Interviewer: The target is a bacterial DUF6194 family protein, and the site has a tryptophan in a loop, right after a proline. We start from a nanobody, with residues numbered sequentially along each chain.

Target: KASHLDRAGMFRLNVGTTGPLFTERFGPPPARPRKGGVVDGPWDFTAPDILTPHPVYGWMNWVAVLNPSASTLAAMDDLIEAAFGKAKTAFEKKTS

Starting nanobody: QVQLVESGGGLVQAGDSLTLSCAASGRTSRVLAMGWFRQHPGKEREFVASIYLPRGSTYYADSVKGRFTISRDDVKNMVYLQMNSLKPEDTAVYYCAAALAYYKTLPVSSVNYWGQGTQVTVSS

The two are predicted to dock like this:
């Protein structure tokens, strides 16, 4: 239920970004993982307030952060703005 | 899986210069930024300087800008902090830091690996 999702005190913010922004932040995207796995790399996907590639979708330029602080959110404004730009473009193509 | 070892700390007089070194070893291929923090007695670690390894871009805290220079030697996996015109307020334990994600200022929460620290003491 929706109320149980809010009780954990932990949530993951997932952001799909552009290839250039991903590469600037992390280097080349990791390889696509095997089914059921996570991307290979030194990232700790359980650490709060640390931006990483997305554990499953990092190979397609997704990034993630658990329980981001206000300062971490401010530091990812470019990633969030790029994600909004991609979503807006996709929406406009569907409505044209 | 990255180890950082600082060296070069010590006791100096105000106005002197000192160079800190940080040797990185282990799985360093995904490290994108390295930098230096310092911790004054009774305070939290504060940012001093950082370097973005792919392009060599640097960033400094306002309190050290113009006096401190961060640099690197990619062949030796070394990062340096040249500290000029040292003041008693620069007295602190200095820590080498490494991050797997790039940020301009290298927030303390984004640091993935820390060194053991090296003491710098500046007497008046």
């Amino acid at each position: 239920k929706a109320s149980h999702l809010d009780r954990a005190g932990m949530f993951r913010l997932n952001v799909g970004t552009t290839g250039p922004l991903f590469t600037e932040r992390f280097g080349p995207p990791p390889a696509r993982p095997r089914k059921g796995g996570v991307v290979d790399g030194p990232w700790d996907f359980t650490a709060p307030d640390i931006l990483t590639p997305h554990p499953v979708y990092g190979w397609m330029n997704w990034v993630a952060v658990l329980n981001p602080s206000a300062s971490t959110l401010a530091a990812m404004d470019d990633l969030i703005e790029a994600a909004f730009g991609k979503a807006k473009t996709a929406f406009e193509k569907k409505t044209s | 899986q990255v180890q950082l070892v600082e060296s070069g700390g010590g006791l100096v007089q105000a106005g002197d210069s000192l160079t800190l070194s940080c040797a990185a070893s282990g799985r360093t291929s995904r490290v994108l930024a390295m930098g230096w923090f310092r911790q004054h007695p009774g305070k939290e670690r504060e940012f001093v300087a950082s370097i973005y390894l792919p392009r060599g871009s640097t960033y400094y805290a306002d309190s050290v800008k113009g006096r401190f220079t961060i640099s690197r030697d990619d062949v030796k996996n070394m990062v340096y902090l040249q500290m000029n015109s040292l003041k008693p307020e620069d007295t602190a334990v200095y820590y080498c830091a490494a991050a797997l994600a790039y940020y301009k200022t290298l927030p303390v929460s984004s640091v993935n690996y820390w060194g053991q620290g090296t003491q710098v003491t500046v007497s008046s």

What surrounds that tryptophan?

Designer: The target's Trp43 and Pro42 share the site with a helix ending in Glu24, Arg25 and Phe26, a loop holding Ile50 and Leu51, and another helix carrying Ser71, Thr72 and Ala75. All structures and effects here come from a prediction model, and real binding may differ.

Interviewer: What does Leu32Tyr/Tyr102Leu/Ser109Ile do to the nanobody?

Designer: Leu32 in CDR1 rests on the target's Arg25 and Phe26. In CDR3, Tyr102 lies against target Glu24 and shares a backbone hydrogen bond with Arg25, while Ser109 grazes target Asp49 and Ile50. Predicted affinity decreases sharply. No reliable pose emerges, and no one replacement can be blamed.

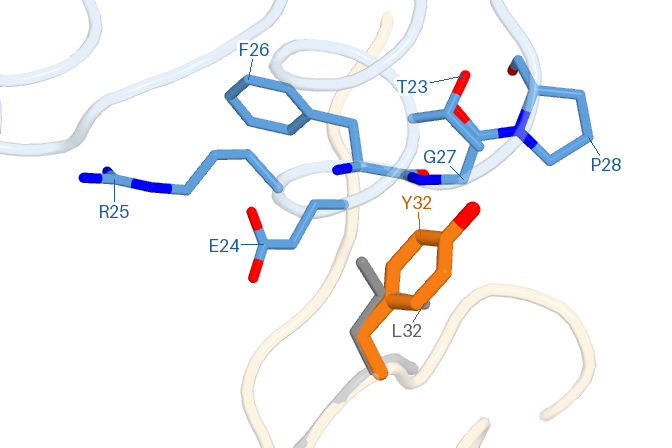
Leu32Tyr near target Arg25 and Phe26, overlaid on the earlier pose, with the old side chain gray, the new one orange and target residues blue. Each close-up shows one of several predicted models, with close polar atoms joined by dashes; the text goes by what most predictions agree on, which may be fewer bonds.

Interviewer: And Tyr102Pro alone?

Designer: That replaces the residue touching target Glu24 and Arg25. Predicted affinity is about unchanged. The nanobody sits differently, with Pro102 against target Ile50 and Leu51, so new nonpolar contacts may offset those lost. We keep the starting design.

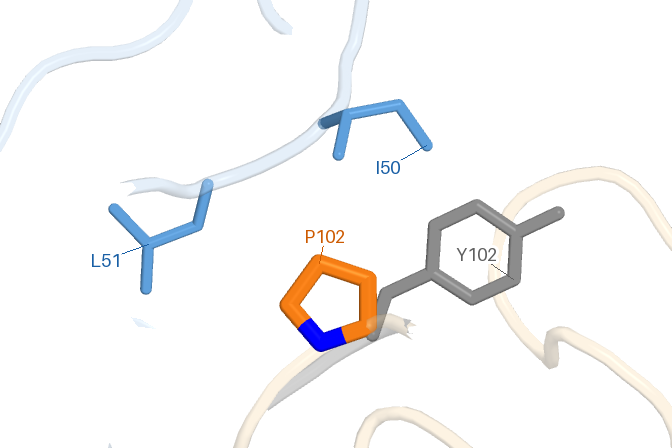
Tyr102Pro beside target Ile50 and Leu51, with the old binder overlaid on the new pose.

Interviewer: What about Leu100Val?

Designer: Leu100 in CDR3 leans on the target's Pro42 and Trp43. This variant is predicted to bind far more weakly, with no dependable pose. Valine is also hydrophobic, but it is shorter and branches nearer the backbone, so it probably fits those rings poorly.

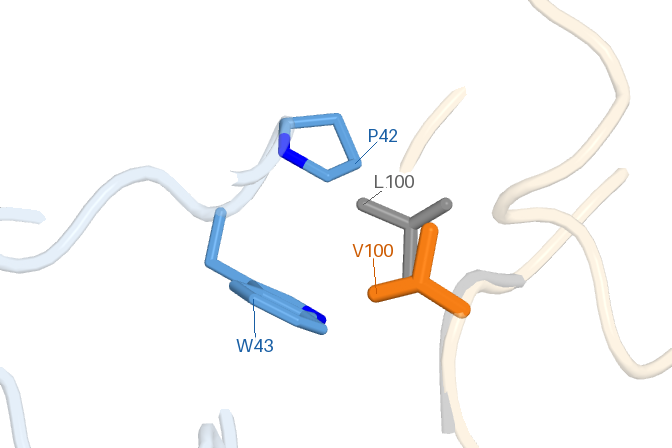
Leu100Val near target Pro42 and Trp43, overlaid on the earlier pose.

Interviewer: How does Arg30Trp/Leu32Thr/Asn112Tyr fare?

Designer: Arg30 in CDR1 hydrogen-bonds to the backbone of target Phe26 and Pro28 and lies against Pro42 and Trp43. Leu32 touches target Arg25 and Phe26, and Asn112 in CDR3 just brushes target Ile50. Predicted binding is much weaker. The model finds no convincing pose, and the three effects cannot be separated.

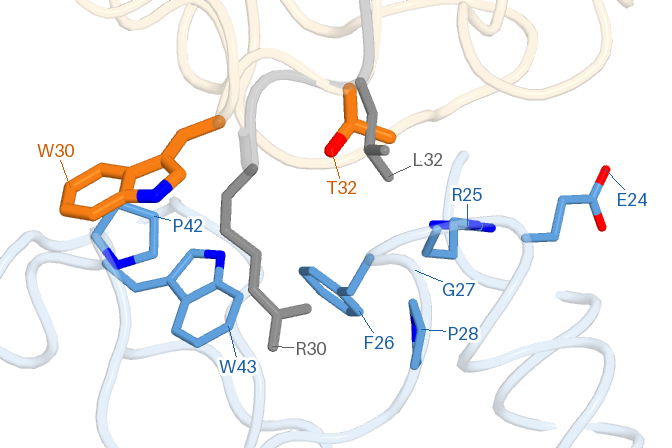
Arg30Trp/Leu32Thr by target Arg25, Phe26, Pro28 and Trp43.

Interviewer: Suppose we reverse the charge with Arg30Glu?

Designer: The old side chain both bonds to the target's backbone and covers its Pro42 and Trp43. The replacement is expected to reduce affinity greatly, leaving the pose uncertain. A likely reason is that glutamate cannot donate hydrogen bonds to backbone carbonyls.

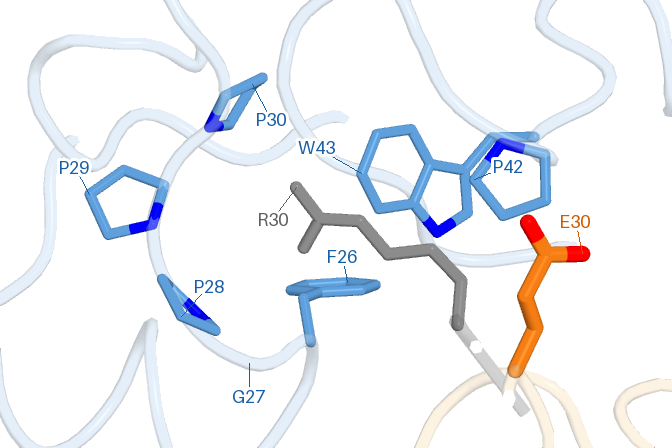
Arg30Glu near target Phe26, Pro28 and Trp43.

Interviewer: Asparagine can donate them. What about Arg30Asn?

Designer: It takes over from arginine at target Phe26 and Pro28. Predicted affinity falls steeply, again without a trustworthy pose. Being a donor seems insufficient, perhaps because asparagine is so short.

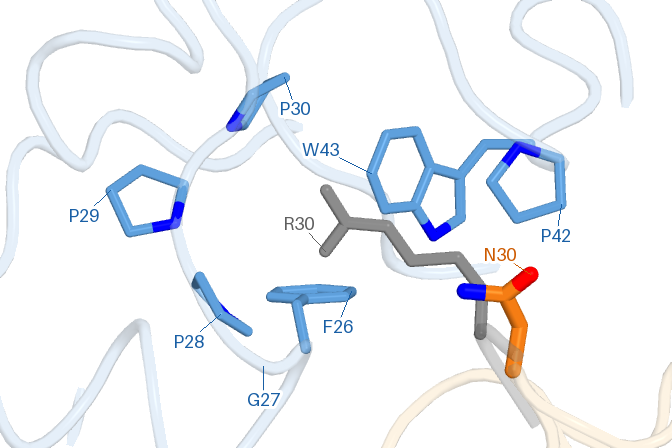
Arg30Asn near target Phe26, Pro28 and Trp43.

Interviewer: And Arg30Gln/Leu100Pro/Ser109Ile?

Designer: Arg30 and Leu100 both touch target Pro42 and Trp43, while Ser109 skims Asp49 and Ile50. The variant is predicted to bind much more weakly, and its placement is unresolved. Altering two contacts with the same patch may be responsible.

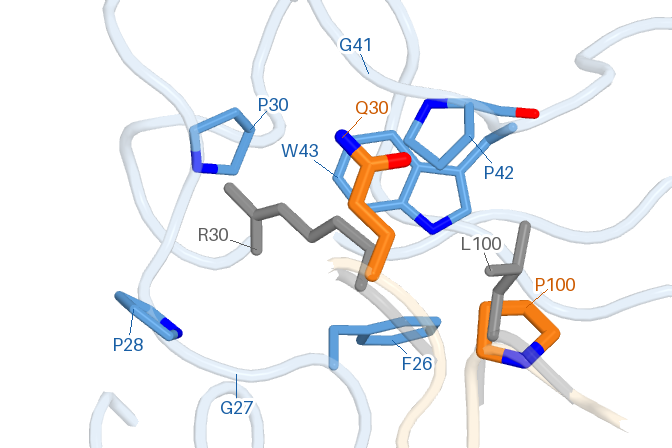
Arg30Gln/Leu100Pro around target Pro42 and Trp43, overlaid on the earlier pose.

Interviewer: What happens with Leu100Tyr/Tyr102Arg/Ser109Lys?

Designer: These CDR3 positions meet the target's Pro42 and Trp43, its Glu24 and Arg25, and, faintly, its Asp49 and Ile50. Predicted binding is far weaker, with no credible pose. Added bulk or added positive charge could be the cause.

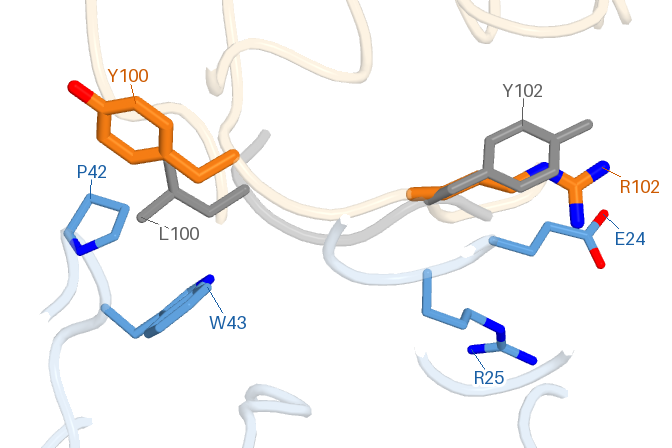
Leu100Tyr/Tyr102Arg by target Glu24, Arg25, Pro42 and Trp43.

Interviewer: And the small polar residues of Tyr52Asn/Leu100Ser/Ser109Asn?

Designer: Tyr52 in CDR2 hydrogen-bonds to the backbone of target Glu24. Leu100 covers target Pro42 and Trp43, and Ser109 hardly makes contact. Together the replacements are expected to reduce affinity severely, and no pose is reliable. Serine offers little surface to those rings, though its effect is not isolated.

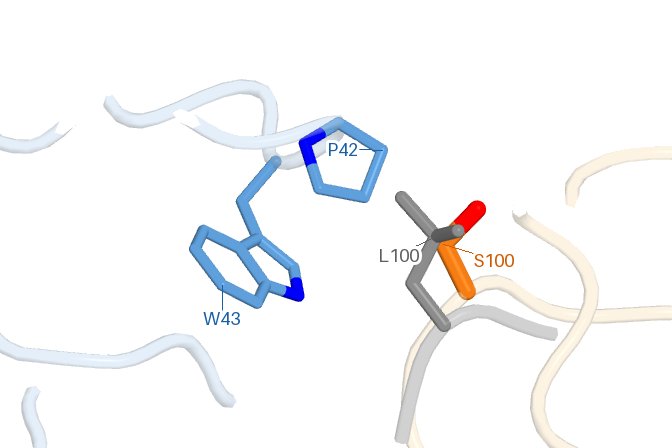
Leu100Ser near target Pro42 and Trp43.

Interviewer: What does Arg30Gln do by itself?

Designer: It puts a neutral donor, longer than asparagine, where arginine bonds to target Phe26 and Pro28. Predicted affinity decreases greatly, and the pose is undefined. Taken with glutamate and asparagine, this suggests the spot needs arginine's reach and its flat, charged group of several donors.

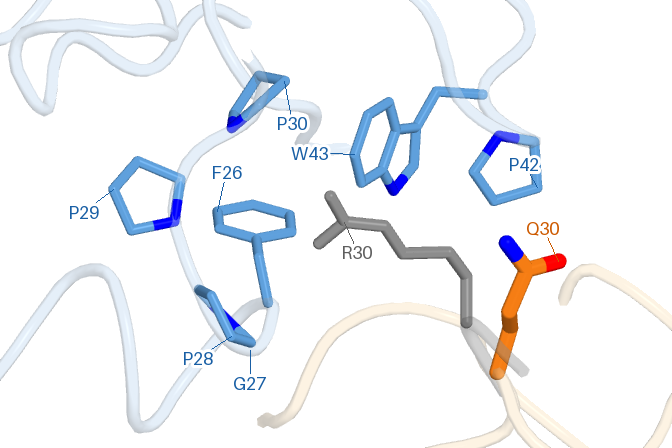
Arg30Gln near target Phe26, Pro28 and Trp43.

Interviewer: How about Ser109Gln?

Designer: Ser109 makes only glancing contact with target Asp49 and Ile50. The replacement is expected to enhance affinity. Gln109 hydrogen-bonds to target Ser71 and Thr72, presumably reaching hydroxyls too distant for serine. This becomes the best design so far.

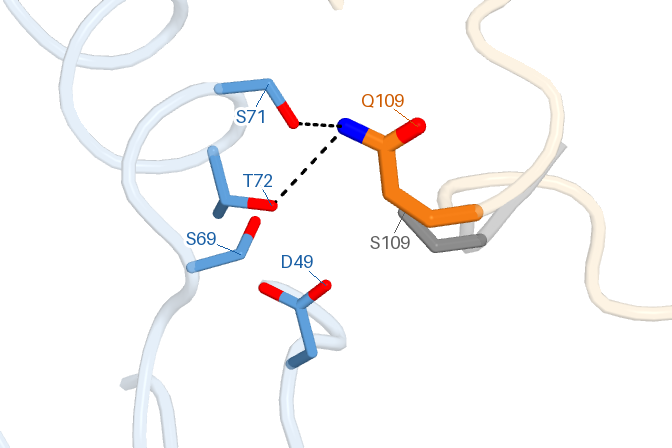
Ser109Gln beside target Ser71 and Thr72.

Interviewer: Building on that, what does Arg27Tyr do?

Designer: Arg27 in CDR1 forms a salt bridge with target Asp40 and lies along Gly41 and Pro42. Predicted binding is stronger. Tyr27 loses the salt bridge but keeps the other contacts, where a flat ring may sit well, although the contacts alone do not explain the gain. We carry it forward with Gln109.

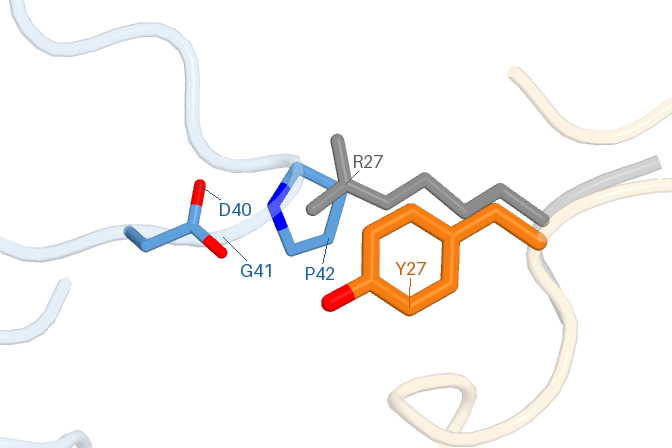
Arg27Tyr beside target Asp40, Gly41 and Pro42.

Interviewer: Then Tyr27Arg/Ser29Leu/Gln109Ser?

Designer: Tyr27 rests on target Gly41 and Pro42, Ser29 in CDR1 has no lasting contact, and Gln109 now bonds to target Ser71. The variant is predicted to bind more weakly. None of the new residues holds the target steadily, and the nanobody's Tyr103 lets go of target Leu51. Undoing two earlier gains probably matters, but the share of Leu29 is unknown.

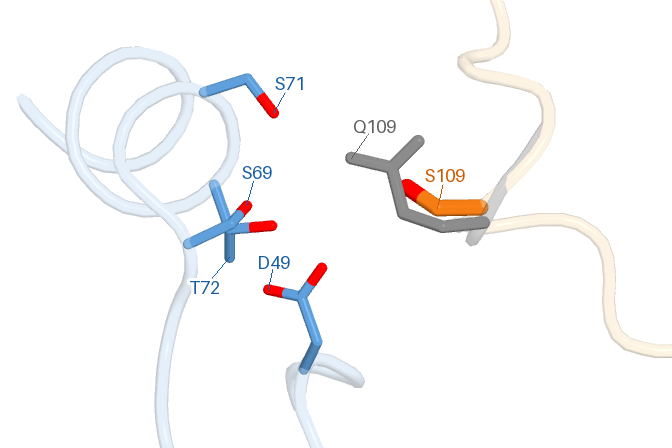
Gln109Ser near target Ser71 and Thr72.

Interviewer: What about Tyr27Arg/Leu100Phe/Tyr103Trp?

Designer: Tyr27 touches target Gly41 and Pro42, and Leu100 touches Pro42 and Trp43. Tyr103 in CDR3 lies on target Leu51 and hydrogen-bonds to its backbone. Predicted affinity drops heavily, with no settled pose. The larger rings may crowd the interface, but neither is tested alone.

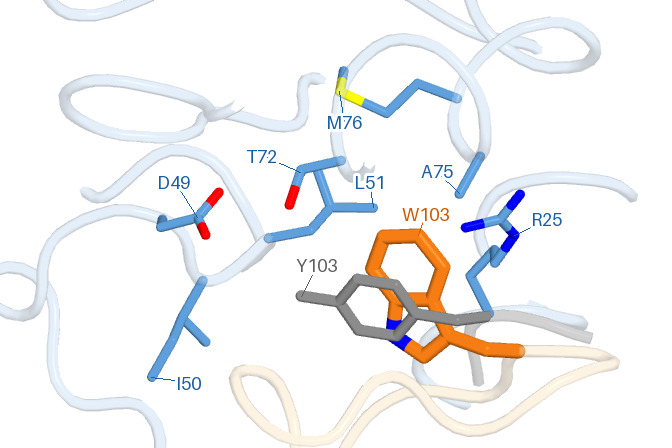
Tyr103Trp near target Ile50, Leu51 and Ala75.

Interviewer: And Leu32Phe?

Designer: In the best design so far, Leu32 contacts only target Phe26. Predicted binding is much weaker. Yet Phe32 touches more of the target, spanning Arg25, Phe26 and Gly27, so the contacts do not account for the loss. Leu32 stays.

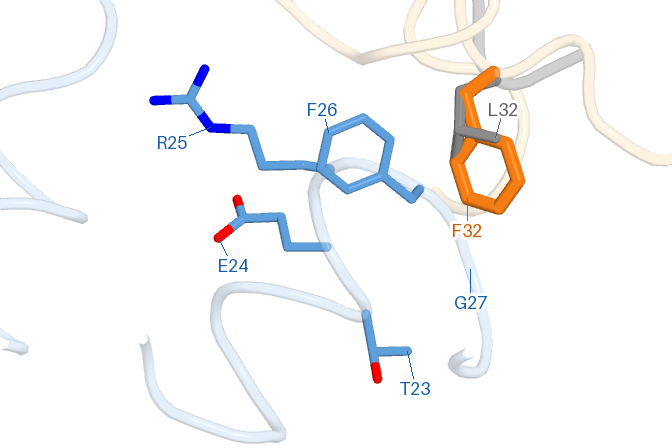
Leu32Phe by target Arg25, Phe26 and Gly27.

Interviewer: How does Tyr27Arg/Leu32Phe/Ala33Thr compare?

Designer: Tyr27 sits on target Gly41 and Pro42, Leu32 sits on target Phe26, and Ala33 in CDR1 has no stable contact. Predicted affinity increases, making this the best design so far. Arg27 regains its salt bridge with target Asp40, and Phe32 spreads from target Glu24 to Gly27. The nanobody's Tyr103 shifts from target Leu51 to Ala75. Thr33 makes no consistent contact, but it, Arg27 or both may shape CDR1 so that phenylalanine fits. The credit belongs to the combination.

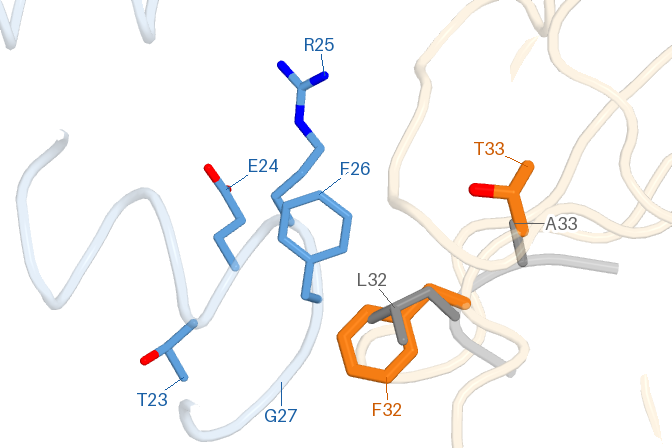
Leu32Phe/Ala33Thr by target Glu24, Arg25, Phe26 and Gly27.

Interviewer: From there, what does Asn112Ser do?

Designer: Asn112 only brushes target Ile50. The replacement is expected to reduce affinity. Ser112 has no steady contact, and the nanobody's Tyr103 leaves target Ala75, although its Leu100 gains a backbone hydrogen bond to target Trp43. Asparagine may help position CDR3, so we keep it.

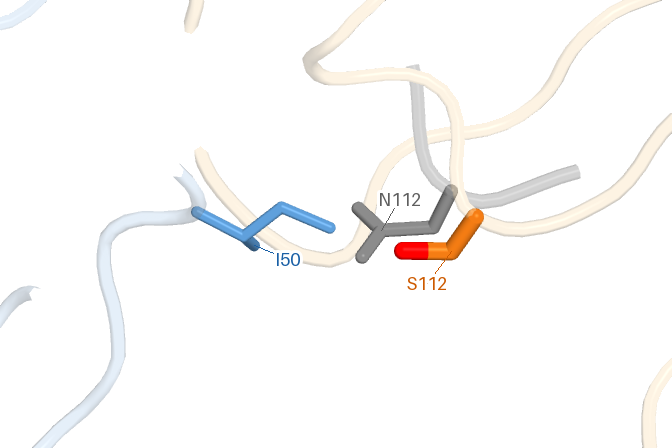
Asn112Ser near target Ile50.

Interviewer: And Arg55Leu?

Designer: Arg55 in CDR2 has no persistent contact with the target. The variant is predicted to bind far more weakly, with no reliable pose. Direct contacts offer no explanation, though loop shape or longer-range attraction to target Glu24 could be involved.

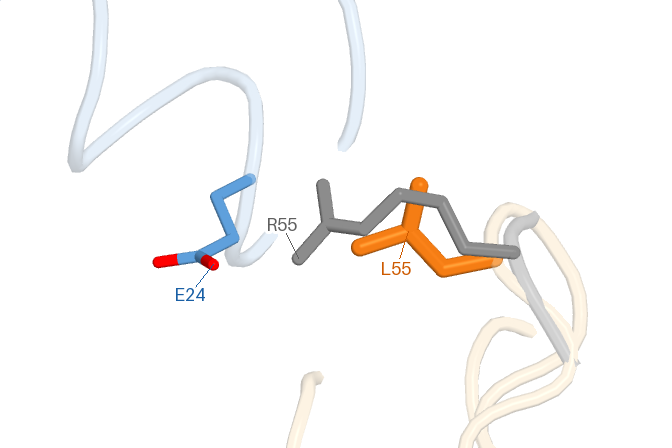
Arg55Leu near target Glu24, overlaid on the earlier pose.

Interviewer: Which design comes out best overall?

Designer: The one with Leu32Phe/Ala33Thr/Ser109Gln relative to the start, and arginine back at position 27. It is predicted to bind far more tightly than the starting nanobody, and the model is confident about its interface.

Final nanobody: QVQLVESGGGLVQAGDSLTLSCAASGRTSRVFTMGWFRQHPGKEREFVASIYLPRGSTYYADSVKGRFTISRDDVKNMVYLQMNSLKPEDTAVYYCAAALAYYKTLPVQSVNYWGQGTQVTVSS

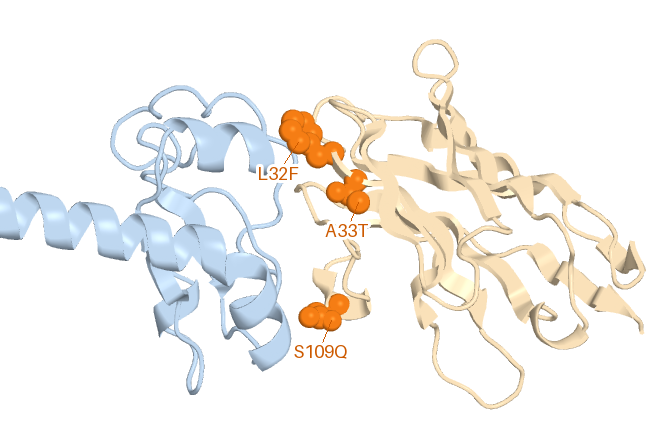
The whole final complex, with the target pale blue, the binder pale orange and side chains that differ from the start as orange spheres.

Interviewer: So what does this target want from a binder?

Designer: The predictions favor covering its Pro42 and Trp43 with a leucine at binder position 100 and an arginine at 30, which also bonds to the backbone of target Phe26 and Pro28. Against the target's helix end at Glu24 to Phe26, they favor keeping the binder's Tyr52, Ala101 and Tyr102, although proline at 102 does about as well in another pose. At the edges, the binder's Tyr103 meets target Ala75, and a longer polar side chain, Gln109, reaches target Ser71 and Thr72.

The binder's CDR1 is best judged as a unit. Tyrosine at 27 is favored alongside Leu32, while phenylalanine at 32 helps only in the company of Arg27 and Thr33. The predictions argue against shorter polar or acidic residues at 30, against valine at 100, and against assuming that binder residues with little contact, such as Arg55 and Asn112, are free to change.